Side-chain variants of a minibinder against ribosomal protein eS6

The starting design was a helical minibinder of 72 residues, modelled with its second and third helices against small ribosomal subunit protein eS6 from Saccharolobus solfataricus.

Target sequence: MPDFKIVISDPQSVEPKRIKVKVKASDQVKSITGEKDGKAVPQAKVNEKTKQLLNVDTLLTLEITKQEGDKKVKVKGHFKVDVDNSVPDNEVWISKTMAEKFGAEDFEAFAYRTKTLQISVDQNKATNLVGLKIGDVFEANQLIGLPVKLKITGGSDNSGFPMRFDVIGAAKRKILLSGPPGFYPNENGERRRKTIRGNTISQEIVQINTIIVR

Starting design: GEKEEVEEIVEEAARIFRKLSEDMLEDIQVLLEKYMERMFKRLKEKGLKRLSFIDRIMFDTFIKLNDIMLAQ

In silico complex, binder last:
């Protein structure tokens, strides 16, 4: 059974302020199983002044740019913020496990309020999501360790068919369409019955889009 | 008609999305998610099942963006 990929967007994070910070690996930041693989949200420590400067409440993104061959590649990590006033100004402390993802234990990065993140969750641990619909709200703390409420805005199934808010049920449905969503005509005026997914989460869903609700 | 007009706008948006940086797509994703949240709330409160012209454009654009970002 494949994982649910939960996509989480923060409505407060349109073009967030990007600040250069020094990132350090610290034993005081405990590693979380799966954090390097996108299966858990790692922790980052900042002091209160740095948190306020970044205008962050829950989630922080660290980003560096690496040169791989002729291309520049971005490496990002998304972190749950933990305030610790022993951390110096403009420093962010992360676990040694997460530092391995960046390839250094002491480095400069851009920090900003997280825009979106993806977290993969075993369906076995997310059985409470099955049966929820587009528009429903659930608590994320027990599932992924984030003390936020998430509202379901969409998703797609294992065949790539999008969920549609106005189609009741969890099943695939063939509906008459002349355009999006679910059908892009090759000719003007073409109409087809197209397969879409209903509004309800089932075990056949692979991606669930959500927004943080405060 | 209106259906063809919506389709044309959405396809044009998709073409633009494929040229944009990941950072820009993430910003657009946040904006579309905000729109979806407000749209679903409004429709639920009013009991409406049909999307207005603008809501159709925004919803179909949201689906398109999600497909593009998933493929990355």
């Amino acid at each position: 059974m494949p994982d649910f990929k939960i996509v989480i967007s923060d409505p407060q994070s349109v073009e967030p302020k990007r600040i250069k910070v020094k990132v350090k690996a610290s034993d005081q930041v405990k590693s979380i199983t799966g954090e390097k693989d996108g299966k858990a949200v790692p922790q980052a420590k900042v002091n209160e002044k740095t948190k306020q400067l970044l205008n962050v409440d829950t989630l922080l993104t660290l980003e560096i740019t690496k040169q791989e061959g002729d291309k520049k590649v971005k490496v990002k990590g998304h972190f749950k913020v933990d305030v610790d006033n022993s951390v110096p100004d403009n420093e962010v402390w992360i676990s040694k496990t997460m530092a391995e993802k960046f390839g250094a234990e002491d480095f400069e990065a851009f920090a900003y309020r997280t825009k979106t993140l993806q977290i993969s969750v075993d369906q076995n641990k997310a059985t409470n999501l099955v049966g929820l619909k587009i528009g429903d709200v659930f608590e994320a703390n027990q599932l992924i360790g984030l003390p936020v409420k998430l509202k379901i805005t969409g998703g797609s199934d294992n065949s790539g068919f999008p969920m549609r808010f106005d189609v009741i049920g969890a099943a695939k449905r063939k509906i008459l369409l002349s355009g999006p969503p679910g059908f892009y005509p090759n000719e003007n005026g073409e109409r087809r019955r197209k397969t879409i997914r209903g509004n309800t989460i089932s075990q056949e869903i692979v991606q669930i889009n959500t927004i943080i609700v405060r | 008609g209106e259906k063809e007009e919506v389709e044309e706008i959405v396809e044009e948006a998709a073409r633009i999305f494929r040229k944009l940086s990941e950072d820009m797509l993430e910003d657009i994703q946040v904006l579309l998610e905000k729109y979806m949240e407000r749209m679903f709330k409004r429709l639920k409160e009013k009991g409406l099942k049909r999307l207005s012209f603008i809501d159709r454009i925004m919803f179909d654009t949201f689906i398109k963006l999600n497909d593009i970002m998933l493929a990355q």

On helix 2, Asp23, Glu26 and Asp27 formed salt bridges with a patch comprising target Lys74, Lys76 and Lys115, while Val30 lay against the target's Pro11 loop. Binder Phe40, Leu43, Leu51 and Phe59 gathered around target Phe165. All structures were computed, and all effects on binding were estimated from those models rather than measured. Each design was made from the best one so far, termed the template.

1. Lys44Glu in helix 2 and Ile63Asn in helix 3 together lowered predicted affinity, and neither was kept. Glu44 only grazed target Gly135, and binder Glu37 lost its salt bridge to target Lys151. Asn63 still met target Pro162, but a polar amide may suit that nonpolar ring less well than isoleucine.

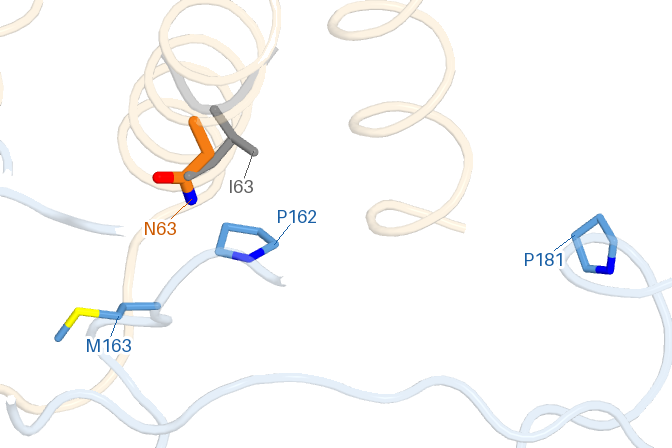
Ile63Asn beside target Pro162, Met163 and Pro181, with the old side chain gray, the new one orange and target residues blue. In every panel, a dashed line is a polar contact in that particular model; a bond that most other predictions lack is treated as absent in the text.

2. Leu70Val, near the end of helix 3, left computed binding about the same. Leucine had only brushed target Lys5, Ser156 and Gln207, and valine brushed Gln207 alone, so there was apparently little packing to lose in this pose. The template stood.

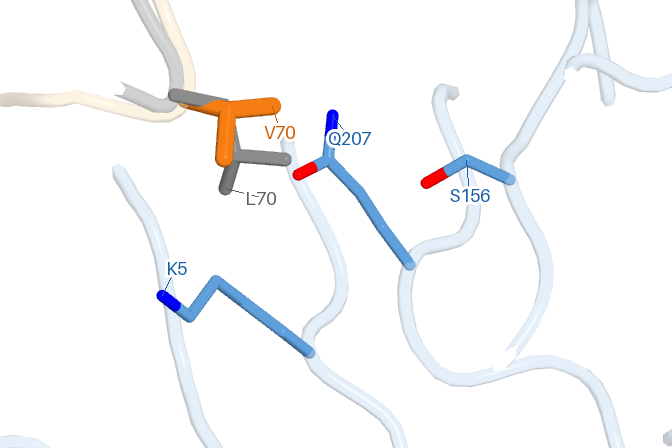
Leu70Val with target Lys5, Ser156 and Gln207.

3. Combining Glu7Phe in helix 1 with Leu31Phe in helix 2 made no clear difference to predicted affinity, and both were set aside. Phe7 settled against target Pro180, Tyr184 and Pro185, whereas Phe31 gave up leucine's contact with target Val14. Gain and loss may have cancelled.

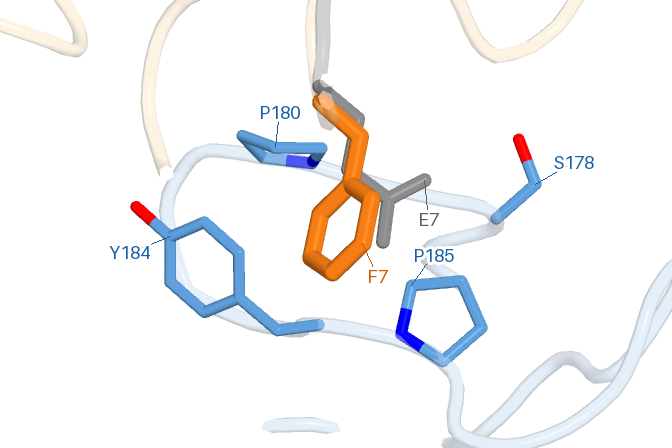
Glu7Phe among target Ser178, Pro180, Tyr184 and Pro185.

4. With Lys3Asp in helix 1, the binder was predicted to bind slightly more tightly, and this design became the template. Lysine had scarcely reached target Ser178, while aspartate rested on target Gly182 and hydrogen-bonded to its backbone, plausibly steadying the binder's N-terminal end.

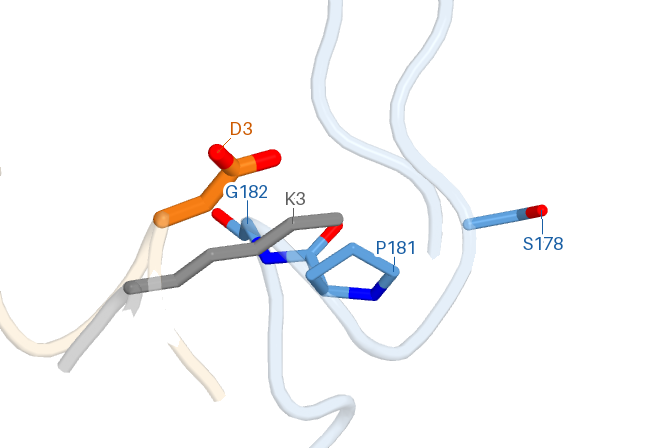
Lys3Asp near target Ser178, Pro181 and Gly182.

5. Glu8Arg in helix 1 was paired with Lys44Glu, and computed binding went up slightly, so both were carried forward. Neither position touched the target consistently before or after, leaving the gain unexplained by contacts. The result made Asn63 the likelier liability in design 1.

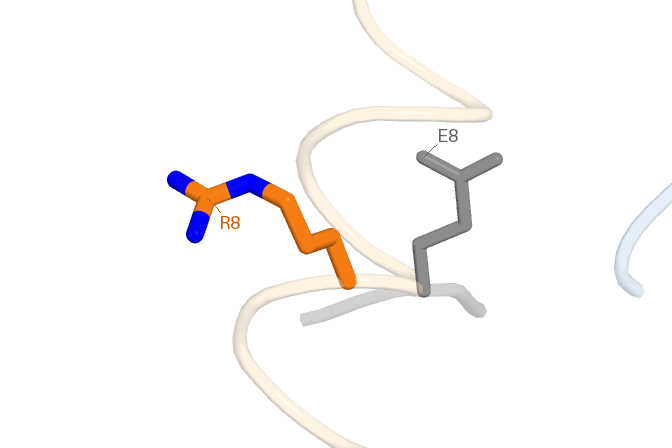
Glu8Arg, with no target residue near enough to be drawn.

6. Asp3Glu, together with Ile54Glu in helix 3, gave much the same predicted binding and was not retained. Asp3, which lay on target Pro180 and Pro185 in the current template, gave way to a glutamate that hydrogen-bonded to target Ser178 and Gly179 and paired with Arg191. These polar contacts brought no net benefit, and position 54 remained off the interface.

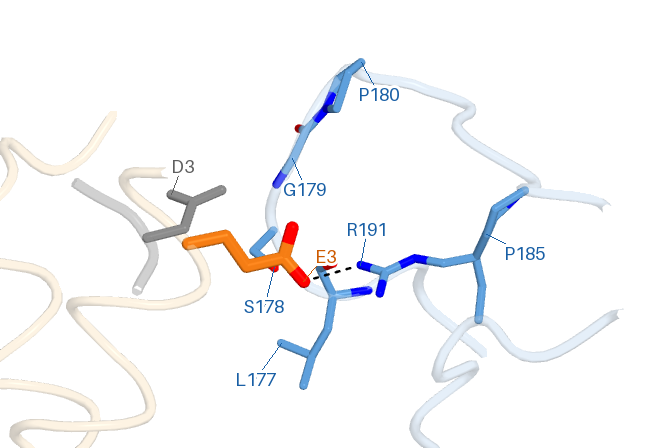
Asp3Glu with target Ser178, Gly179, Pro180, Pro185 and Arg191.

7. Asp3Ile, combined with Asp27Ala in helix 2, was expected to reduce affinity greatly, and the pair was dropped. The binder could no longer be placed reliably, so its new contacts were unknown. Alanine could not reproduce Asp27's salt bridge to target Lys115 or its hydrogen bond to the target's Glu15 backbone, but losing either aspartate might have been responsible.

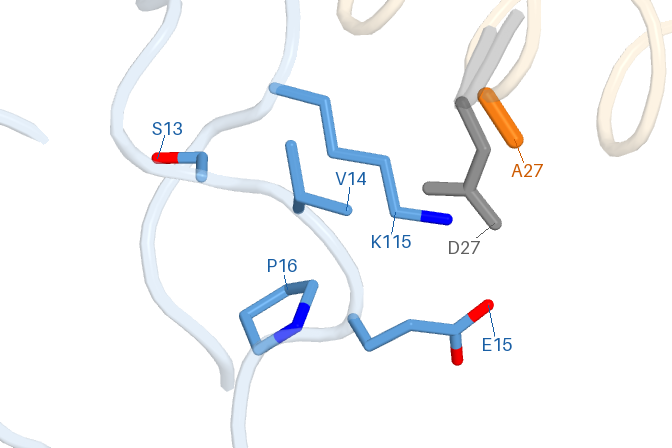
Asp27Ala with target Ser13, Val14, Glu15, Pro16 and Lys115.

8. When Asp3Glu was joined by Glu33Ala in helix 2, predicted affinity was far higher, giving a new template. The binder shifted, and Glu3 left target Pro180 and Pro185 to form salt bridges with target Arg164 and Lys194. Glu33 had contacted target Ser9 and Ile211 and hydrogen-bonded to Thr153; Ala33 lay on target Pro11. Since Glu3 had not helped in design 6, removing a bulky charged group at position 33 may have permitted the new seating, although neither mutation was tested alone.

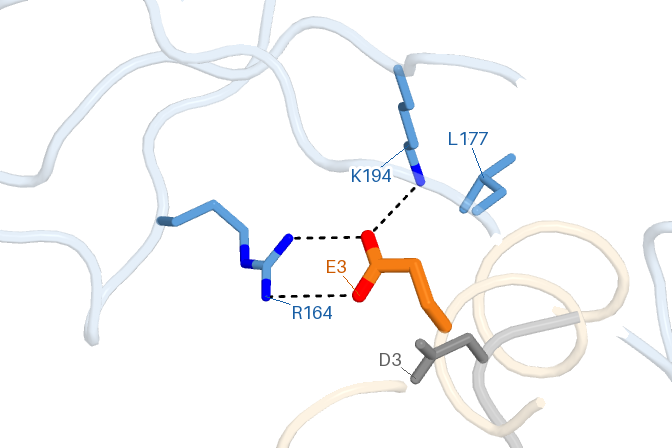
Asp3Glu with target Arg164, Leu177 and Lys194, the old binder laid onto the new pose.

9. Leu48Val, in the loop after helix 2, hardly altered computed binding and was not adopted. The shorter side chain lost only a glancing contact with target Phe165, suggesting a peripheral position.

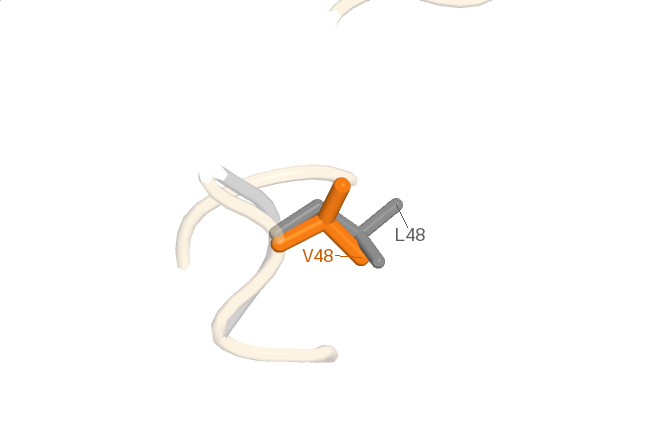
Leu48Val, with no target residue within drawing distance.

10. Lys34Val in helix 2 and Lys49Phe in the following loop left predicted affinity level with that of the template, which was retained. Valine met target Pro11 as lysine had, and position 49 still merely skimmed target Phe165 and Asp166. Neither positive charge appeared essential.

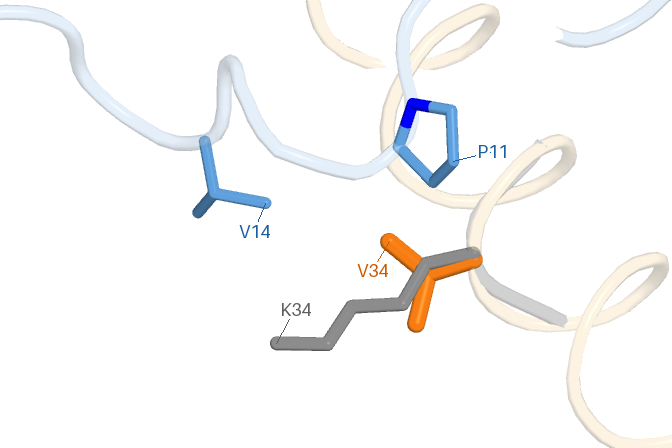
Lys34Val beside target Pro11 and Val14.

11. With Asp67Thr and Leu70Val, both in helix 3, predicted binding was far weaker, and the design was discarded. Asp67 had hydrogen-bonded to target Ser156 and Gln207; Thr67 instead made a backbone hydrogen bond with Gln207 and bonded to target Asn209. Val70 lacked leucine's contact with target Gln118. The pose also moved, breaking backbone hydrogen bonds between binder Gly1 and the target's Gly179–Pro181 loop, so the penalty may have reflected this wider rearrangement.

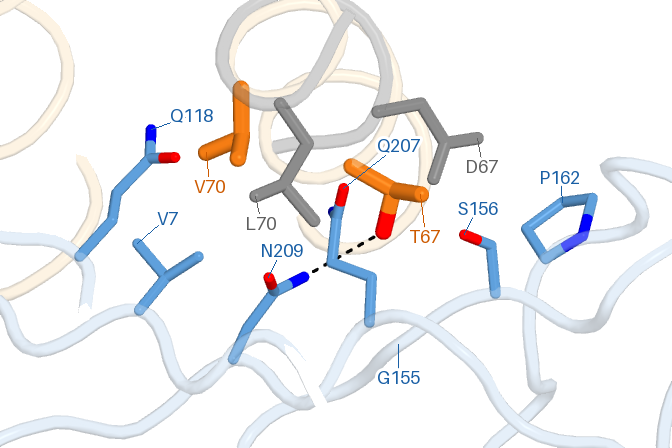
Asp67Thr and Leu70Val with target Val7, Gln118, Ser156, Gln207 and Asn209, the old binder laid onto the new pose.

12. Phe59Tyr in helix 3, accompanied by Leu70Val, had little effect on expected affinity, and the template stayed. Tyrosine preserved packing against target Ile134 and Phe165 but traded contact with target Thr153 for hydrogen bonds to the target backbone at Met163 and Phe165, perhaps an even exchange. Val70 touched target Lys5 in place of Val7.

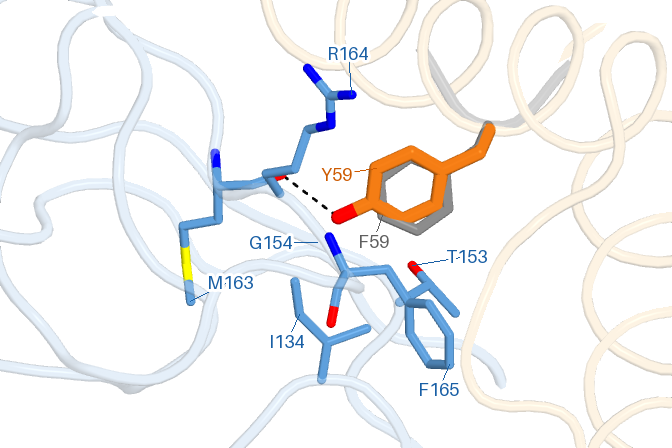
Phe59Tyr among target Ile134, Thr153, Met163 and Phe165.

13. Leu70Val alone made predicted binding slightly stronger and was carried forward. Valine kept target Gln118 and Gln207 and swapped Val7 for Lys5, while binder Met69 gained a backbone hydrogen bond to target Gln118. Unlike in design 2, this helix end was already packed against the target, where a smaller side chain may have let it settle closer.

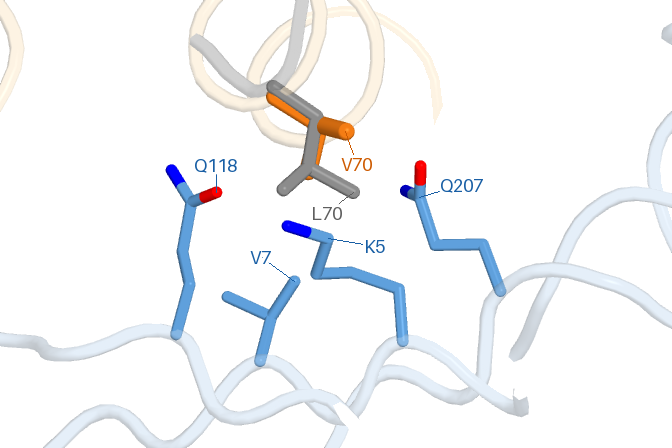
Leu70Val with target Lys5, Val7, Gln118 and Gln207.

14. Leu43Met in helix 2 and Asp67Thr left computed binding essentially unchanged and were not kept. Methionine took over leucine's packing on target Phe165, and Thr67 held the hydrogen bond to target Gln207 but not Ser156. Thr67 and Val70 were thus tolerated together here, and the contacts did not clearly explain the contrast with design 11.

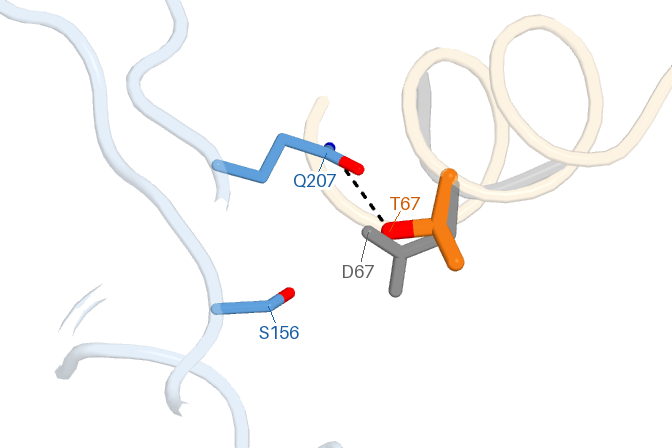
Asp67Thr beside target Ser156 and Gln207.

Design 13 was the best overall, with far higher predicted affinity than the start and a confidently modelled interface. It carried Lys3Glu, Glu8Arg, Glu33Ala, Lys44Glu and Leu70Val.

Final design: GEEEEVERIVEEAARIFRKLSEDMLEDIQVLLAKYMERMFKRLEEKGLKRLSFIDRIMFDTFIKLNDIMVAQ

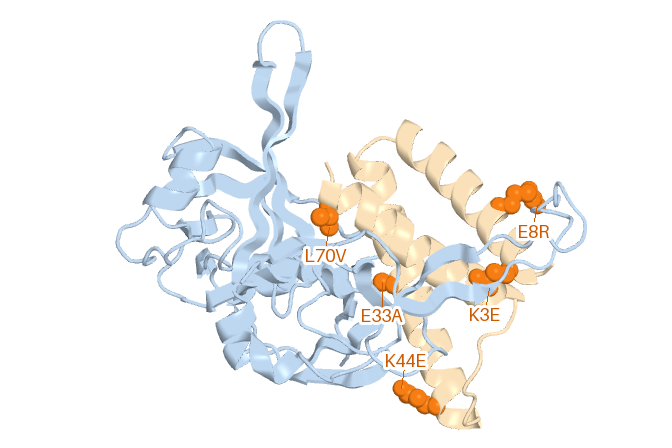
The final complex, with the target pale blue, the binder pale orange and side chains differing from the start as orange spheres.

Overall, the predictions favored a nonpolar binding face bordered by acidic residues. Binder Phe40, Leu43, Leu51 and Phe59 surrounded target Phe165, Ile63 covered target Pro162, and Val30 and Ala33 met target Pro11. Around them, binder Glu3 paired with target Arg164 and Lys194, Glu7 with target Arg192, Glu44 with target Lys151, and Asp23, Glu26 and Asp27 with the target's lysine patch. Several of these positions were never varied, so their roles rested on contacts alone.

The preferred combination was glutamate at binder position 3 with a small alanine at 33, plus a slight preference for valine at 70 in the resulting pose. Positions 34, 43, 48, 49 and 59 tolerated the nonpolar or aromatic replacements tried. The predictions argued against removing the acids at 3 and 27 together and probably against a polar residue at 63, and they left aspartate as the safer choice at 67.